The site on this TetR family transcriptional regulator from Candidatus Rhodobacter lobularis poses a mixed chemical problem. Its helices present aromatic and aliphatic side chains alongside lysines and arginines, so a partner must cover a greasy surface while accommodating positive charge. The partner here is a 67-residue minibinder. All structures and binding outcomes below are computed rather than measured.

Target sequence: MTALFWEKGYEATSMADILKASGLNKSSLYNSFGSKKDLFRRILDRYVETRMEGFAQMAEASGAAGKGALRAFLEAVFAFGRAGCLAVNTTTELGTSDAAVSNVARIYRTRIRAALRIVIEAATAHANPGAELTEARTEMLLGFLLGYAMSARTGADEAEMTGFTAAAYTIIEDW

Starting binder: SAIEALREGAEKAKEEKNIDQMPILLVEFFQKYGDNLSDEEDDEFFDLIEDFLEALEADAAEMAAAN

Backbone model:
Amino acid sequence: MTALFWEKGYEATSMADILKASGLNKSSLYNSFGSKKDLFRRILDRYVETRMEGFAQMAEASGAAGKGALRAFLEAVFAFGRAGCLAVNTTTELGTSDAAVSNVARIYRTRIRAALRIVIEAATAHANPGAELTEARTEMLLGFLLGYAMSARTGADEAEMTGFTAAAYTIIEDW
Amino acid sequence: SAIEALREGAEKAKEEKNIDQMPILLVEFFQKYGDNLSDEEDDEFFDLIEDFLEALEADAAEMAAAN
């Protein structure tokens, strides 16, 4: 599970060292990434990737097998979305979609989707569900996360928030 | 100013170890002001990004060591 995250993150892992080393010539750095906006998007992509990798590591270290690990991962991702979901915050507060806003939301959704798929595959391997069912489960849980984050952002009380996560946990029990 | 407010928010987030608040602040600032920064403001924004990446790397290293 986490080995795939490490392989994809190796280039992004060096990002902080590159920025620190090139602090004296920011124009060259921007040109290397294409633009200041492209650099910023790469930084956000690294952020979401790093957070998802950490949540997957914590779920694996919990010692829970299969769906217990999936539940532990979901608990972390729901808490992450409640604390500050970038996709929801940027959409809600800015209101108008342009390329910059769309790219931030896309980065967030893309990285969370990839992490969910990996953890769902590991949790349901015993049943050999096939790619179509795995993708459907991934999209459903991604939708739950975004709905949860939107509800938190728009003032849902604790009973609503608990009902949301309880529904997700109930649904995954039969996977 | 907007950049001073960003710096203060970033310092508070770092103080509270609220790593997930940093990108929210940076994205909101960049989307509203990013195309209209002076050279000095651009340098400060970049420095805040660098600080964020260092904090992110430190948090990730602590998480990996705890496993």

Each mutant is compared with the reference, the best design so far.

## Position 40

The binder's Glu40, in helix 3, has no steady contact with the target. Is predicted binding worse or better with E40D?

Neither; it is about unchanged, and the starting design remains the reference. The shorter aspartate keeps the charge and likewise finds no lasting partner.

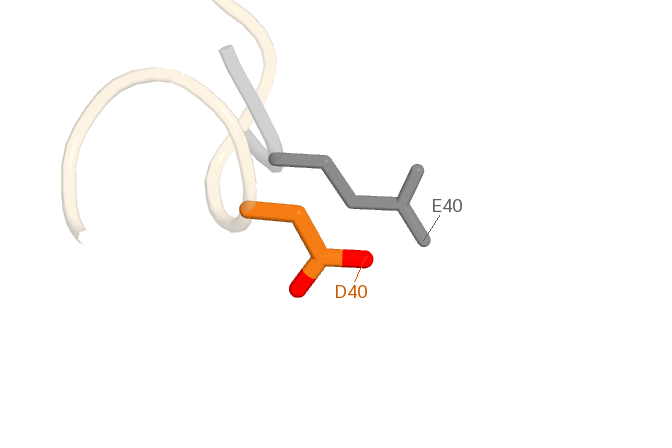
E40D, with no target residue near enough to draw; close-ups show the old side chain in gray, the new in orange and target residues in blue. In every panel, a dashed line is a polar contact in that particular model; some don't hold up in repeat predictions, and the text doesn't count them.

## Position 31

The binder's Gln31, in helix 2, rests against the target's Leu94 and Val101. Does Q31M compromise predicted binding?

No, it roughly matches the reference, which stays. Methionine adds the target's Thr90 and Ala100, and the binder's Asp42 gains a salt bridge to target Lys26, but these extra contacts bring no evident benefit.

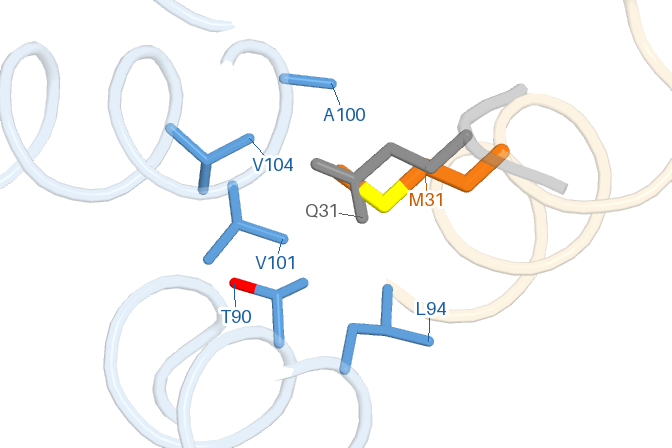
Q31M with target Thr90, Leu94, Ala100 and Val101.

## Position 56

The binder's Leu56, in helix 3, lies against the target's Tyr47 and Thr50. Is binding predicted to be lost with L56R?

Yes, it declines sharply, and the mutation is dropped. The binder can no longer be placed reliably, so its contacts are unknown. A long cation probably suits this spot poorly, with the target's Arg46 and Arg51 nearby.

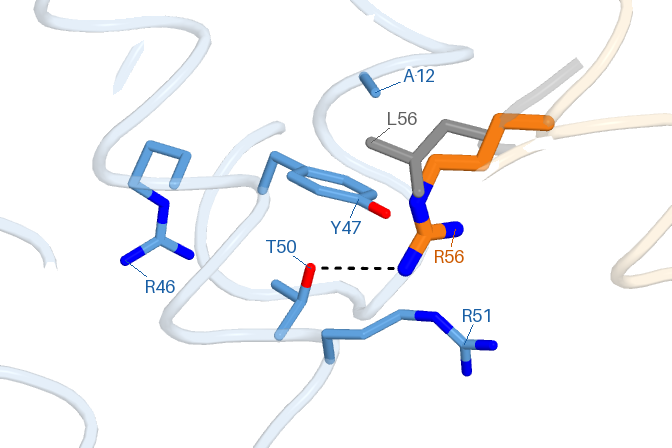
L56R with target Arg46, Tyr47, Thr50 and Arg51.

## Position 43

The binder's Asp43, in helix 3, makes a salt bridge and a backbone hydrogen bond with the target's Lys26. Would D43Q make the binder better?

Probably not; the prediction looks unchanged, and the reference stands. Glutamine touches Lys26 without either bond, suggesting that this charge pair is dispensable.

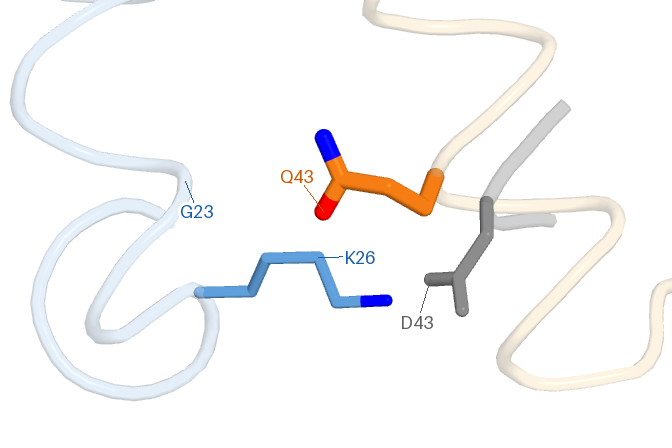
D43Q with target Gly23 and Lys26.

## Positions 28 and 43

The binder's Glu28 sits near a like charge, the target's Glu93, while its Asp43 pairs with target Lys26. Is E28K+D43E a predicted upgrade or downgrade?

Neither; it is a sideways move and is not kept. Lys28 forms a salt bridge with Glu93, whereas Glu43 only grazes the target's Gly23, Leu24 and Lys26. The effects may cancel, or both may be small.

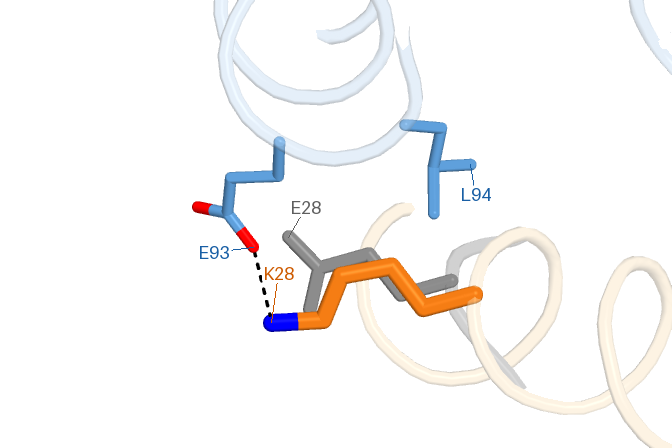
E28K with target Glu93 and Leu94.

## Position 31 again

The binder's Gln31 still meets the target's Leu94 and Val101. Is Q31F expected to enhance affinity, reduce it or be neutral?

It comes out about neutral, leaving the reference in place. The ring also reaches target Ala100 and Val104, while the binder's Asp35 loses its salt bridge to target Lys37. With glutamine, methionine and phenylalanine faring alike, this position appears permissive.

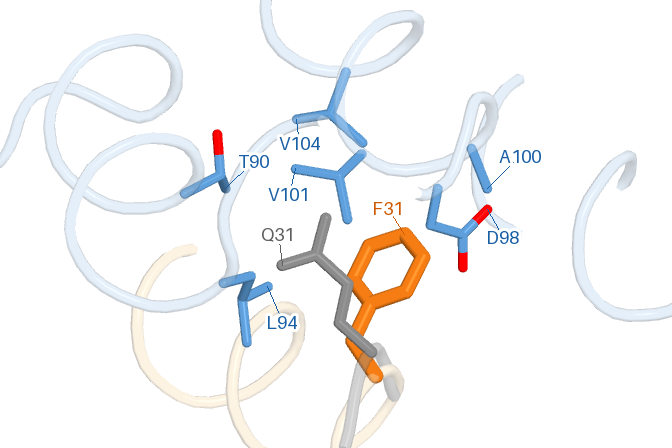
Q31F with target Leu94, Ala100, Val101 and Val104.

## Position 42

The binder's Asp42, in helix 3, hydrogen-bonds to the target's Tyr30 and forms a salt bridge with its Lys36. Is predicted binding worse or better with D42M?

Worse, so Asp42 stays. Methionine touches both partners but can make neither bond, and the binder's Phe46 and Leu53 each lose a contact. The carboxylate seems to supply something that nonpolar contact cannot replace.

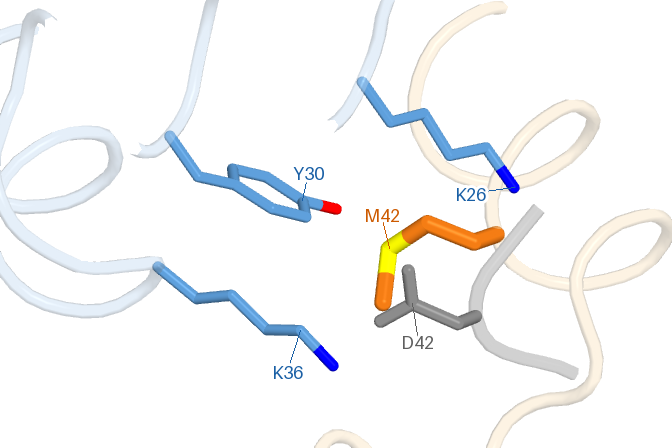
D42M with target Lys26, Tyr30 and Lys36.

## Position 23

The binder's Pro23, in helix 2, leans on the target's Tyr47. Does P23A compromise predicted binding?

No, it is an improvement, and this mutant becomes the reference. Alanine touches the same tyrosine, so the contacts do not explain the gain. It may steady the helix by supplying the backbone NH that proline lacks.

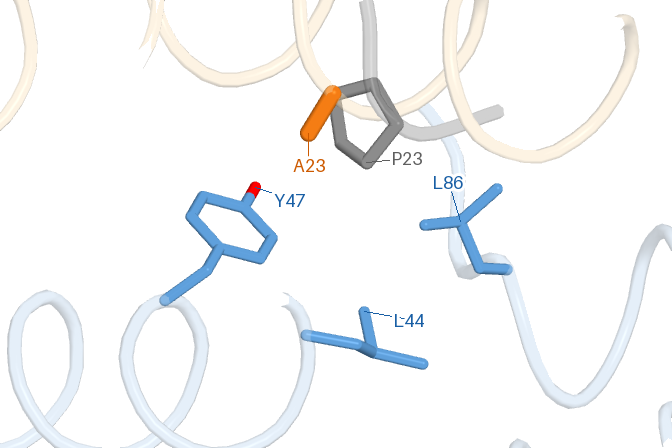
P23A with target Leu44, Tyr47 and Leu86.

## Position 19

In the new reference, the binder's Ile19, in helix 2, also meets the target's Tyr47. Is binding predicted to be lost with I19L?

Yes, it declines, and isoleucine is retained. Leucine hardly reaches the ring; the binder's Asp59 also loses its salt bridge to target Arg51, and its Met63 leaves target Met58. Isoleucine's branching near the backbone may help seat this end of the interface.

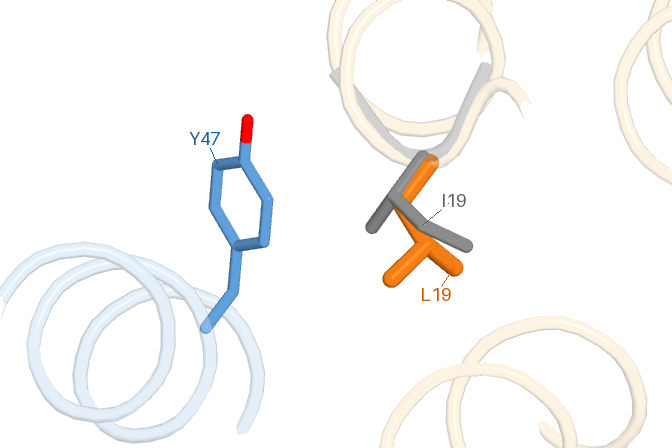
I19L with target Tyr47.

## Positions 23 and 30

In helix 2, the binder's Ala23 touches the target's Tyr47, and its Phe30 lies against target Lys36, Lys37 and Phe40. Would A23P+F30L make the binder better?

Probably not; the prediction is far worse, and neither mutation is kept. Pro23 touches Tyr47 and target Leu86, and Leu30 keeps the ring's neighbours. However, the binder's Asp42 loses its bond to target Tyr30, and its Phe45 parts from Phe40. Restoring proline undoes the earlier gain, and the smaller leucine plausibly adds to the cost.

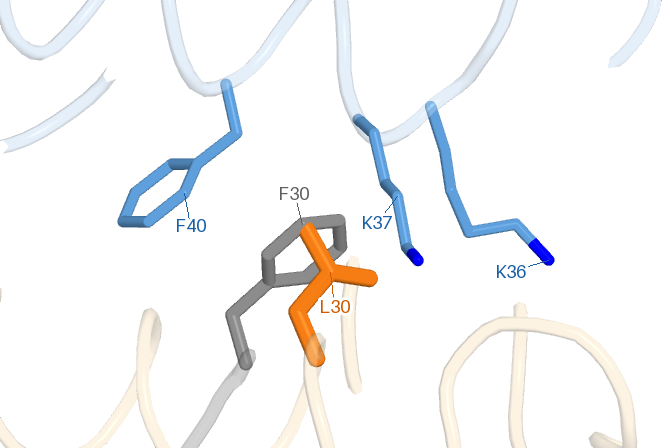
F30L with target Lys36, Lys37 and Phe40.

## Positions 20 and 30

The binder's Asp20 hydrogen-bonds to the target's Tyr47, pairs with its Arg51 and touches its Phe80. Binder Phe30 lies against target Lys36, Lys37 and Phe40. Is D20V+F30R a predicted upgrade or downgrade?

A large downgrade, which is discarded. No dependable bound arrangement emerges. Valine cannot make aspartate's polar bonds, and arginine would bring positive charge beside two lysines; either or both could be responsible.

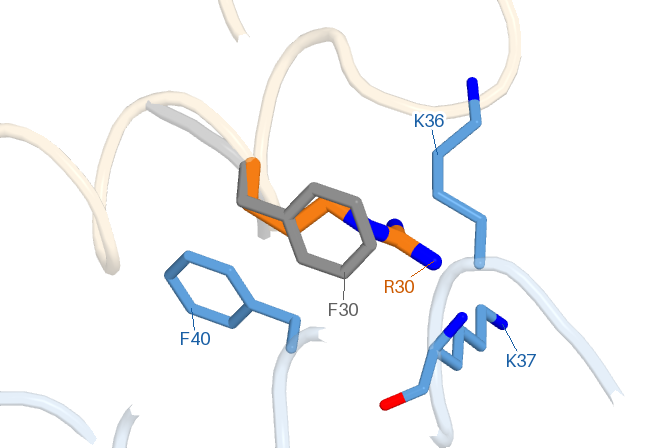
F30R, laid onto the earlier design's pose, with target Lys36, Lys37 and Phe40.

## Positions 28 and 30

The binder's Glu28 lies near the target's Glu93, and its Phe30 meets target Lys36, Lys37 and Phe40. Is E28R+F30W expected to enhance affinity, reduce it or be neutral?

It is predicted to reduce affinity, so the reference holds. Arg28 pairs with Glu93 but approaches the target's Arg153, while Trp30 keeps the same neighbours. Charge repulsion or an oversized ring could explain the loss; this mutant cannot separate them.

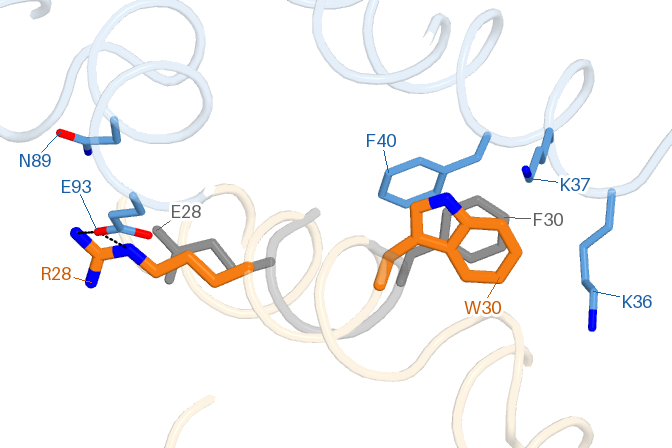
E28R+F30W with target Lys36, Lys37, Phe40 and Glu93.

## Position 64

The binder's Ala64, late in helix 3, just brushes the target's Gln57. Is predicted binding worse or better with A64S?

Neither; it is about the same, and alanine stays. Serine makes equally slight contact, so its hydroxyl apparently adds little.

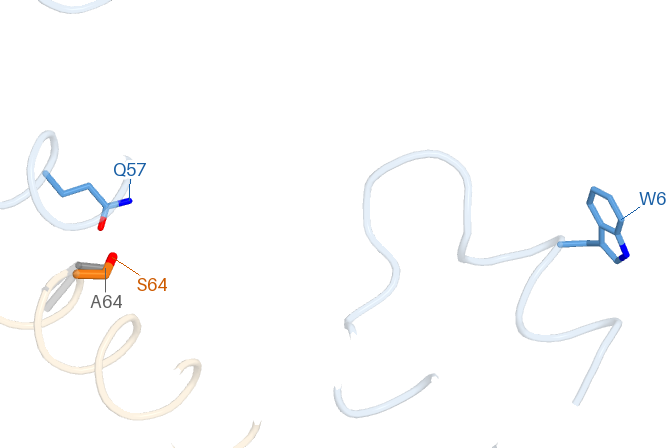
A64S with target Trp6 and Gln57.

## Position 46

The binder's Phe46, in helix 3, nestles among the target's Lys26, Leu29, Tyr30 and Leu39. Does F46Y compromise predicted binding?

Yes, it does, and the mutation is dropped. Tyrosine retains only Lys26, and the binder's Leu53 loses target Ala16. This largely nonpolar pocket probably cannot house the added hydroxyl.

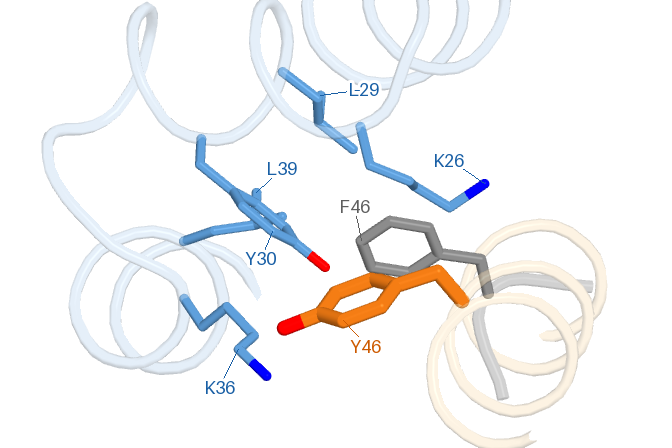
F46Y with target Lys26, Leu29, Tyr30 and Leu39.

## Positions 27 and 49

The binder's Val27, in helix 2, contacts the target's Phe40 and Leu86, while its Ile49, in helix 3, contacts target Phe40 and Ile43. Is binding predicted to be lost with V27L+I49L?

No, it is gained, and this mutant becomes the reference. Leu27 additionally reaches target Val104, and Leu49 keeps the same partners. Fuller packing or leucine's preference for helices may help, but neither mutation can be credited alone.

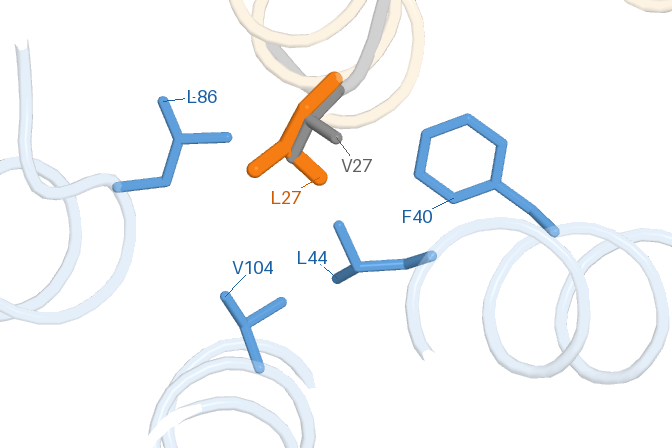
V27L with target Phe40, Leu44, Leu86 and Val104.

## What the target wants

The best design overall carries P23A+V27L+I49L and is predicted to bind better than the start, with a confidently modelled interface.

Final binder: SAIEALREGAEKAKEEKNIDQMAILLLEFFQKYGDNLSDEEDDEFFDLLEDFLEALEADAAEMAAAN

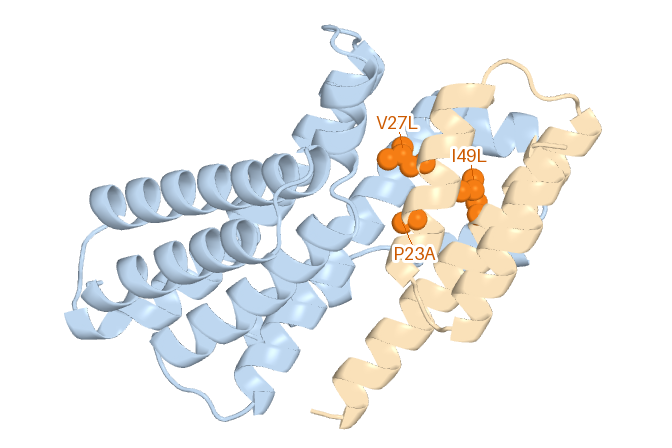
The final complex, with the target in pale blue, the binder in pale orange and side chains that differ from the start as orange spheres.

The predictions favor a hydrophobic face built from binder helices 2 and 3. Around the target's Phe40, they favor leucines at binder positions 27 and 49, tested only together, and Phe30, whose replacements all fare worse, though always alongside another mutation. Near the target's Tyr47, they favor the binder's Ile19, Ala23 and Leu56. Binder position 46 suits phenylalanine's plain ring.

Acidic side chains complement the basic rim. The clearest case is the binder's Asp42, facing target Tyr30 and Lys36. Its Asp20, facing target Tyr47 and Arg51, also looks worth keeping, on less direct evidence. Binder positions 31, 40, 43 and 64 tolerate the changes tried.

The predictions argue against leucine at binder position 19, proline at 23, methionine at 42, tyrosine at 46 and especially arginine at 56. An extra contact or salt bridge does not by itself ensure better predicted binding.